A two-helix minibinder against a TerB family protein

The starting design was a 76-residue minibinder that laid two helices against a TerB family tellurite resistance protein from Bacteroidota.

Target sequence: MERRDYILDEIRKFGQMVLGLMGKLQRLKENALYHTAYSMADQEFESEAGFSLRMLSEMDRENLEAFLRNHPELSVENLELLADLMIEISDDPGCNQKNFLSVARILIEMATERDKTWSAERIGKLAFIEGKQLAV

Starting design: NDDDEDDDDEEKKLRRFWKIRFLILMFEFLKQLFRKYNRVKKSNDGDNPEKAKKLKRKIKIDAKVFKIFFYELLKQ

Co-folded model of the target and the binder:
């Protein structure tokens, strides 16, 4: 098995994991099980990814960039998915919403820099995050 | 191979579903900005003209981004 094939498999697995968590979050939230949904997402993410969202939320831009260089499974698409997950969890009263939104913003900015293309979706997410940060 | 192709199709549908959900959230957010703009515009607060101008500019920019994202999604 070539190393390139292994890395591509890790990229796919990470993306599928995050999409699955967001689906579980949505289903639990639709059933008004908000505490369970956020607790499940936080715990399952750490178990599957090997690092915690809380740890990410405490990093500044420089530390986050250094950390992510050691995580090749975090492709441009997976950076956006991780940001989406952090936005969804940021509504948990038990998390530091300002920090989660700040990291989500940085992740989207990094994805934009790496992709080097204009994306209305990413710009819209940045505008949404800015609005939520002003309301906090 | 057929199983692999089916998994890819389902993943693409799920990613499209989440993009549509975010588009709806952007629209709801734009409605909230417009309501805030109208409230600020009608208030007699001394800072209101500058606040209203900033809100109007943000609504204009965000609405343009929403429209472009919406049309990009329709092409898929």

On the binder's first helix, L14 and R15 rested against target L19, while F17, W18 and R21 gathered around target Q26. Further along, binder F22, M26 and F29 covered the target helix running from G124 to G131. The second helix brought binder V65, I68 and F69 to the area around target A120. Salt bridges joined binder K19 to target E121 and binder K58 to target E130.

All structures and effects on binding described here came from computation, not measurement. Each trial mutated the binder and was compared with the parent sequence, meaning the best design up to that point.

Trial 1. The combination E11M, R15N, F17L and K58L was predicted to be harmful. In the parent, R15 had leaned on target L19, F17 on target Q26, and K58 had paired with target E130. Leucine cannot form that salt bridge, but the variant could not be placed reliably on the target, so the cause stayed open.

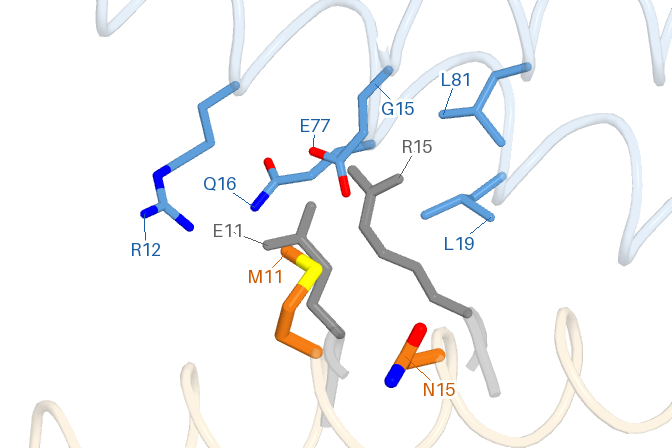
R15N and E11M overlaid on the parent's pose near target Q16, L19 and E77, with old side chains in gray, new ones in orange and target residues in blue. Here and below, any dashes link polar atoms that lie close in one sampled model; the text counts only contacts that most of the models share.

Trial 2. With L14E, R15Q, F29V and K58E, predicted affinity was lower. The binding mode became uncertain. Judging from the parent, one new carboxylate would have faced the hydrophobic target L19 and another the acidic target E130. Either could have been costly, as could the changes at binder positions 15 and 29.

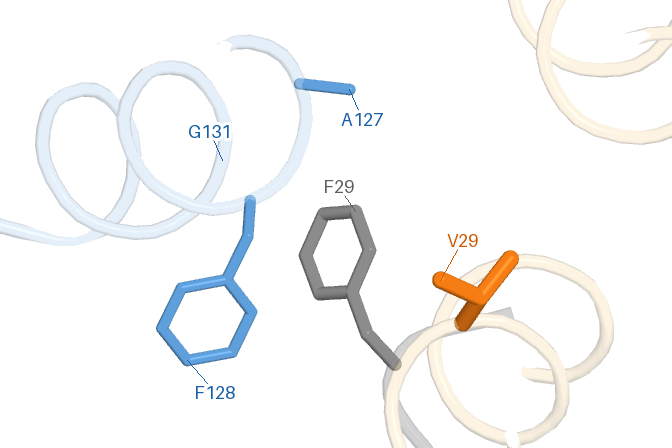
F29V overlaid on the parent's pose beside target A127, F128 and G131.

Trial 3. R15Q alone reduced predicted binding. The arginine had lain against target L19, and the glutamine variant had no dependable placement. With the acidic target E77 nearby, a long, positively charged side chain may have suited this spot better than a neutral amide.

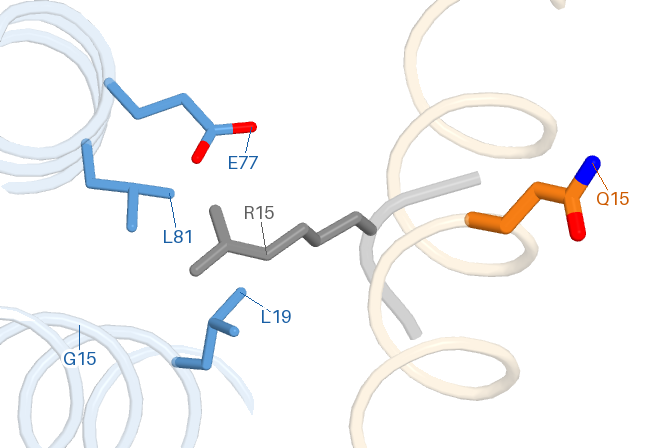
R15Q overlaid on the parent's pose near target L19, E77 and L81.

Trial 4. F17I, F22R and D62N together were predicted to destabilize the complex. Binder F17 had touched target Q26, and D62 had only grazed target A127. F22 had covered target G124, K125 and F128, so arginine there would have put a positive charge near a lysine. That was a plausible penalty, though the new contacts were too uncertain to confirm it.

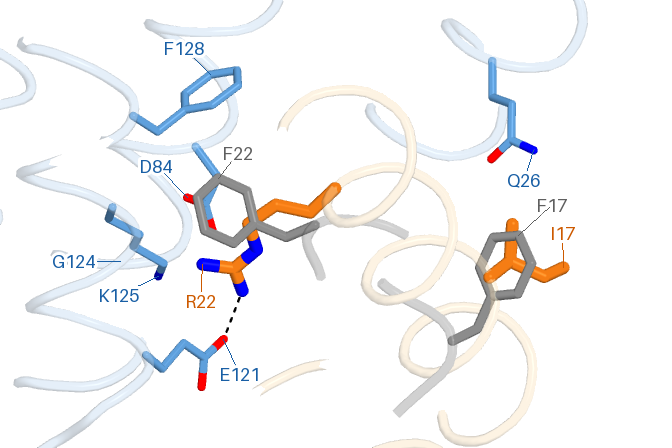
F22R and F17I with target Q26, G124, K125 and F128.

Trial 5. Predicted affinity decreased with R15K, F17N and R21T. Lysine kept the charge beside target L19, but the other mutations shortened side chains that had met target Q26, including the arginine that hydrogen-bonded to it. No clear binding mode emerged to show which change mattered.

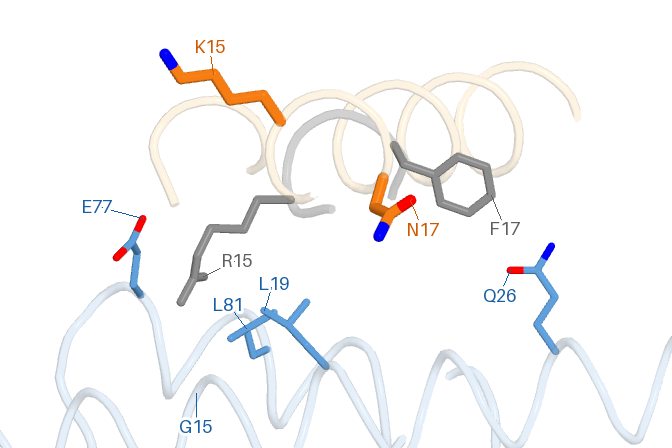
R15K and F17N overlaid on the parent's pose near target L19, Q26 and E77.

Trial 6. The single mutation K19Q was predicted to be harmful. The lysine had formed a salt bridge with target E121, which glutamine cannot reproduce. Although the variant's position was unresolved, losing that charge pair was the simplest explanation.

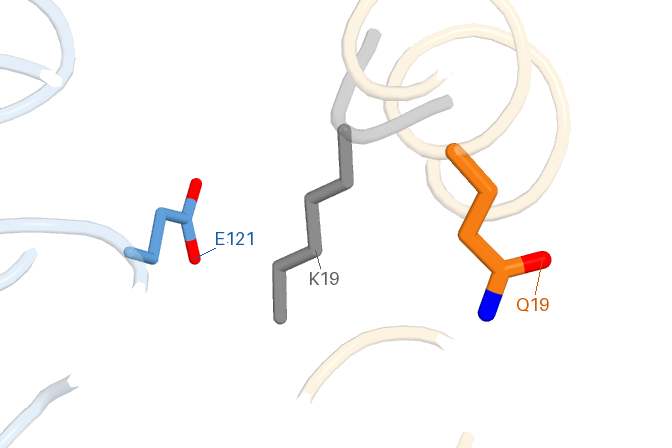
K19Q overlaid on the parent's pose next to target E121.

Trial 7. F29P, I68G and F69R lowered predicted affinity. They replaced hydrophobic side chains that had met target F128 and G131, W118 and A120, and A120 and E121, respectively. Proline and glycine also tend to weaken helices, so both packing and fold may have suffered. The modelled complex was too doubtful to tell.

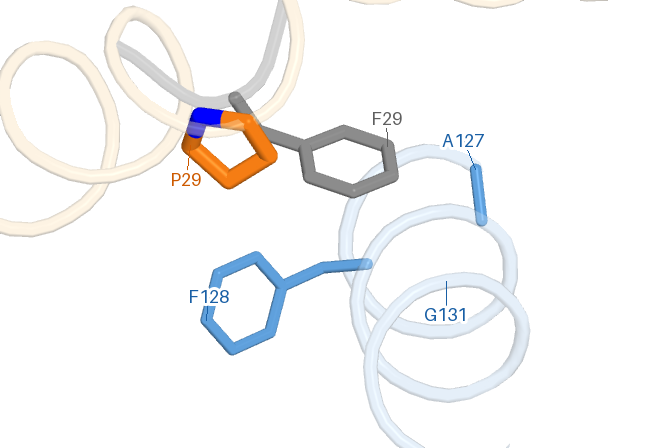
F29P overlaid on the parent's pose beside target A127, F128 and G131.

Trial 8. Predicted binding was reduced by E72N alone. The glutamate had only brushed target W118 and A120, and the variant could not be positioned with confidence. The contacts did not explain this result.

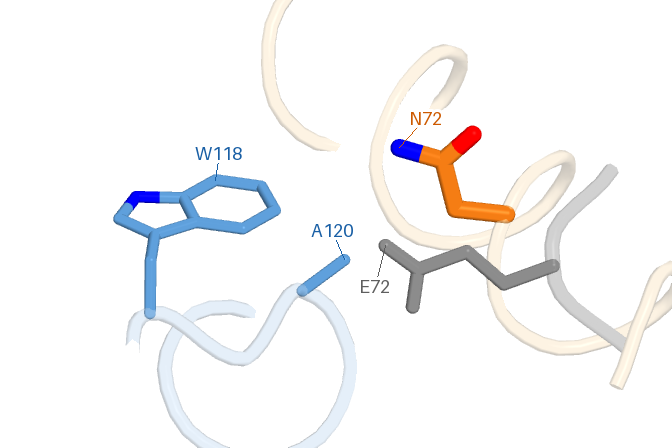
E72N overlaid on the parent's pose near target W118 and A120.

Trial 9. D8E, F17L, R21Q and E72R were predicted to destabilize the complex. Binder D8 and E72 had been at the fringes of the interface, whereas F17 and R21 had both engaged target Q26. With no trustworthy geometry for the variant, the loss could not be assigned to any one mutation.

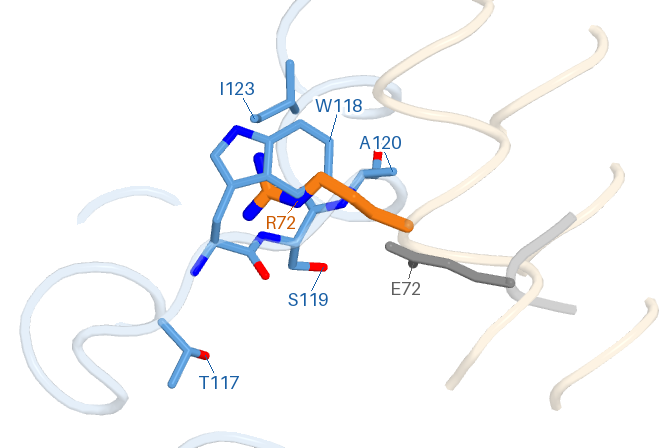
E72R overlaid on the parent's pose near target W118, S119 and A120.

Trial 10. L25R increased predicted affinity by a large margin. The leucine had hardly reached target F128. Arginine lay against that ring and formed a salt bridge with target E88, suggesting that the site rewarded a long hydrocarbon stem with a positive tip. Nearby, binder F22 traded target G124 for I87, while binder M26 gained target K125 and F66 gained target G124. This variant became the parent sequence.

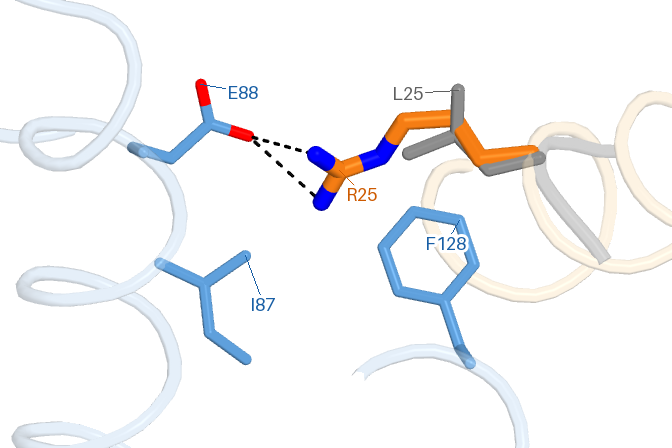
L25R with target I87, E88 and F128.

Trial 11. With L14I, R15K and W18I, predicted affinity was much lower. Binder positions 14 and 15 still touched target L19, and the lysine even paired with target E77. However, I18 kept target M22 without the tryptophan's reach to Q26, and binder M26, F66 and F69 each lost some packing. That wider loosening may have outweighed the new salt bridge.

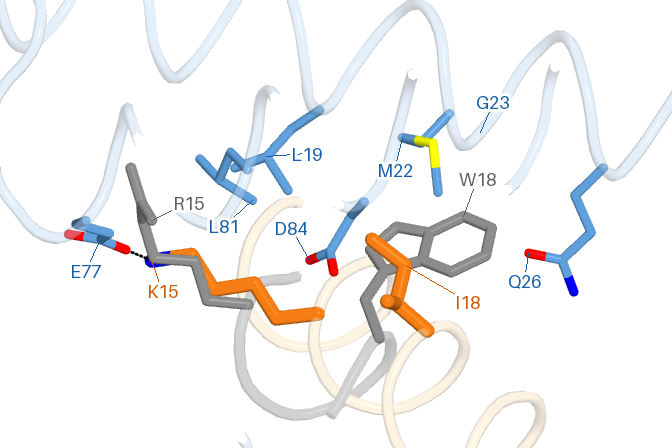
W18I and R15K with target L19, M22, Q26 and E77.

Trial 12. The set L14I, R15Q, V65A and E72H was predicted to be very harmful, and its placement was unreliable. Binder V65 had sat against target A120 and I123, a surface that alanine would cover less well. R15Q had also been unfavorable alone, so there was more than one candidate cause.

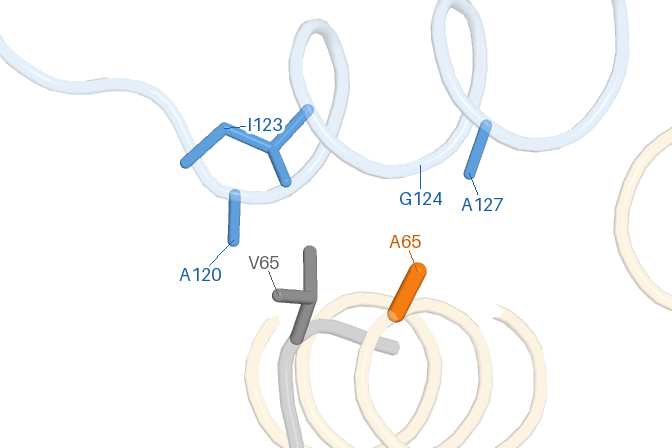
V65A with target A120, I123, G124 and A127.

Trial 13. F22L, K58D, F66Y and E72N sharply reduced predicted binding. In the parent, F22 had spanned target D84, I87, K125 and F128, F66 had covered target G124, and K58 had paired with target E130. A smaller side chain at 22 and a reversed charge at 58 were both plausible liabilities, but no convincing arrangement was found for the variant.

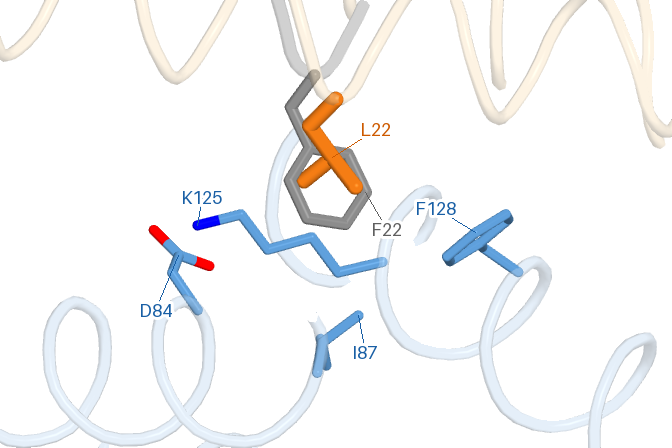
F22L with target D84, I87, K125 and F128.

Trial 14. Predicted binding improved with D7L, F29V and I61Y. Valine kept the contacts with target F128 and G131, so a ring was apparently unnecessary at binder position 29. Y61 came lightly into range of target I123 and A127, while L7 made no lasting contact. Binder F22 shifted from target I87 back to G124, and binder M26 from target K125 to F128. No single change clearly accounted for the gain, and all three were carried into the new parent sequence.

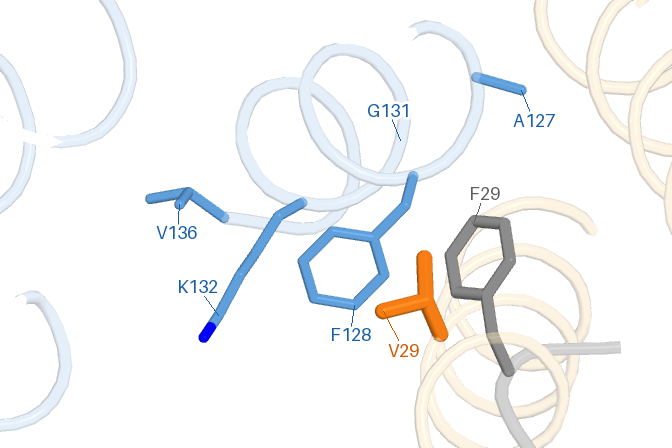
F29V with target A127, F128, G131 and K132.

Trial 15. K19N, F22H, K36I and V65M were predicted to destabilize the complex strongly. Binder N19 lost the salt bridge with target E121. H22 hydrogen-bonded to target D84 but left G124 and F128, and I36 gave up the lysine's hydrogen bonds to the backbone of target L134 and V136. M65 still touched target I123. The losses at 19, 22 and 36 probably added up.

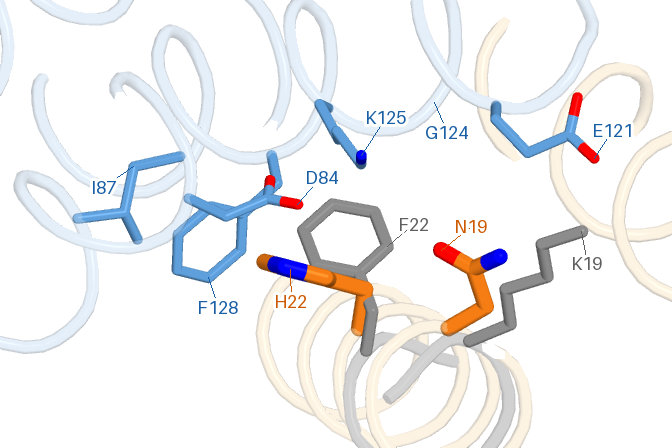
F22H and K19N with target D84, E121, G124, K125 and F128.

Trial 16. Predicted affinity decreased steeply with R15M, R21F, K36S and F69A. These removed positive charges from the binder, including R21, by now paired with target E88, and K36, which had held the target's terminal backbone. Alanine also replaced the ring beside target E121. The variant's binding mode was unclear, leaving these as possible reasons only.

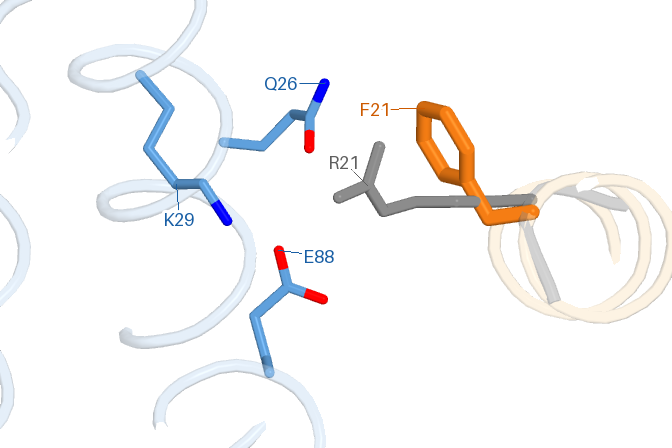
R21F overlaid on the parent's pose near target Q26, K29 and E88.

Trial 17. W18I, R21T and I68Q were predicted to be harmless, with no real gain. Binder I18 retained only target M22, and Q68 drew back from target W118. T21 still touched target Q26 and lost both the salt bridge to E88 and an unfavorable closeness to K29, effects that may have partly cancelled. The tryptophan was thus dispensable in this setting, which cautioned against blaming W18I alone for trial 11. The parent was kept.

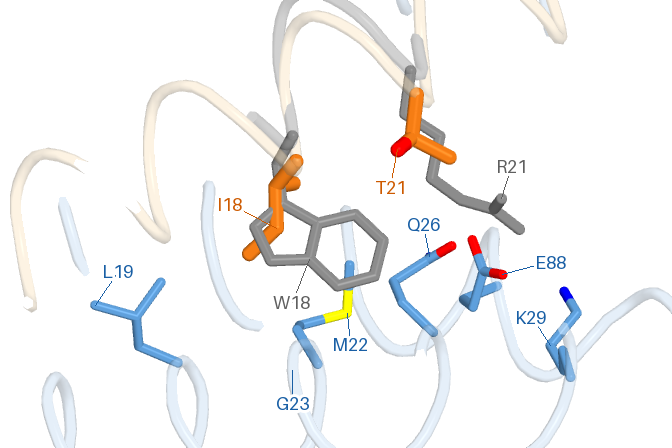
W18I and R21T with target M22, Q26, K29 and E88.

Trial 18. With E11L, L14I, I24L and F69M, predicted affinity was higher. Binder L11 met target Q16 as well as L19, and I14 settled against target L19 and G23, where the parent's leucine had made no persistent contact. M69 added target A120 to its contact with E121. L24 stayed off the interface, and binder M26 lost target G124 and F128. Better hydrophobic coverage around target L19 was a reasonable reading, though no mutation was isolated. All four entered the parent sequence.

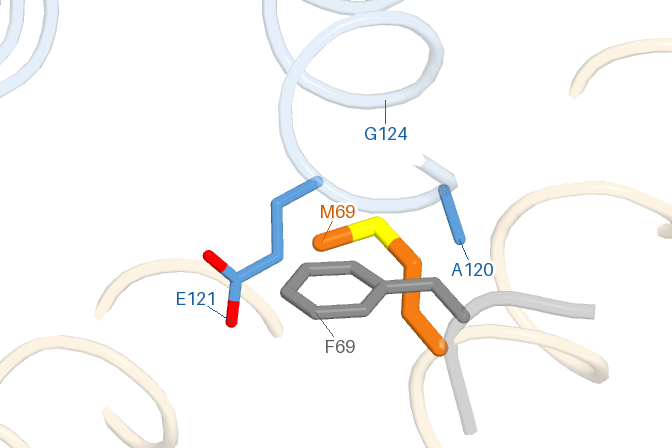
F69M with target A120, E121 and G124.

Trial 19. R15K, F17N and E72D left predicted binding essentially unchanged. Lysine preserved both the packing on target L19 and the salt bridge with target E77, consistent with positive charge mattering at binder position 15. N17 largely withdrew from target Q26, D72 remained peripheral, and binder W18 moved toward target D84 and K125 and hydrogen-bonded to E88. These mutations were not carried forward.

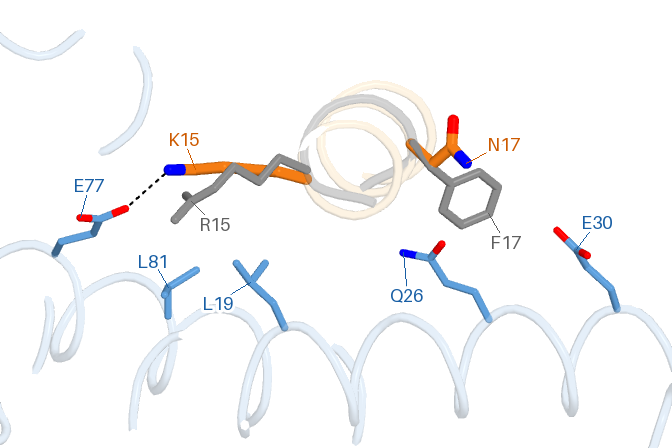
R15K and F17N with target L19, Q26 and E77.

The best design overall came from trial 18. It carried D7L, E11L, L14I, I24L, L25R, F29V, I61Y and F69M, had a confidently modelled interface, and was predicted to bind far better than the start.

Final design: NDDDEDLDDELKKIRRFWKIRFLLRMFEVLKQLFRKYNRVKKSNDGDNPEKAKKLKRKIKYDAKVFKIMFYELLKQ

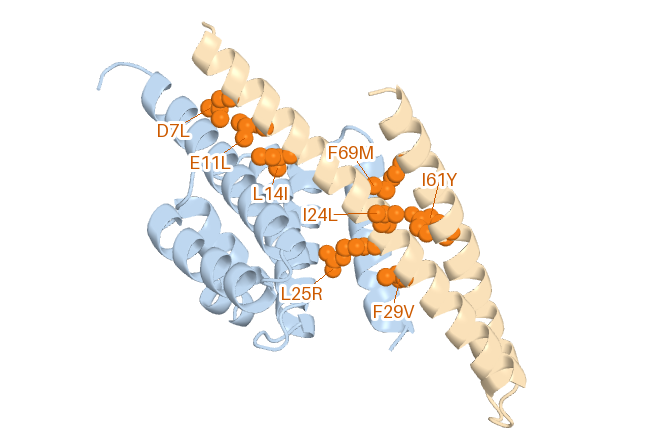
The final complex, with the target in pale blue, the binder in pale orange and side chains that differ from the start as orange spheres.

For this target, the predictions favored long, positively charged side chains reaching its acidic residues. The clearest case was binder R25, which lay on target F128 and, in the final model, paired with E88 and D91. Single mutations also supported keeping positive charge at binder 15, facing target E77, and at binder 19, facing target E121. Binder K58 at target E130 and K36 at the target's terminal backbone fitted a similar pattern, though they were only changed alongside other positions.

Between these charges, the predictions favored hydrophobic cover: aliphatic side chains at binder 11 and 14 over target L19, phenylalanine at 22 over target G124, K125 and F128, and valine at 65 against target I123. Valine sufficed at binder 29 and methionine at 69, while positions 17, 18, 21 and 68 tolerated smaller or more polar residues in the later parents. The changes to avoid, according to the predictions, were neutralizing 15 or 19 and placing asparagine at 72. With less certainty, they also argued against replacing F22, removing the lysines at 36 and 58, and putting proline or glycine into the contact helices.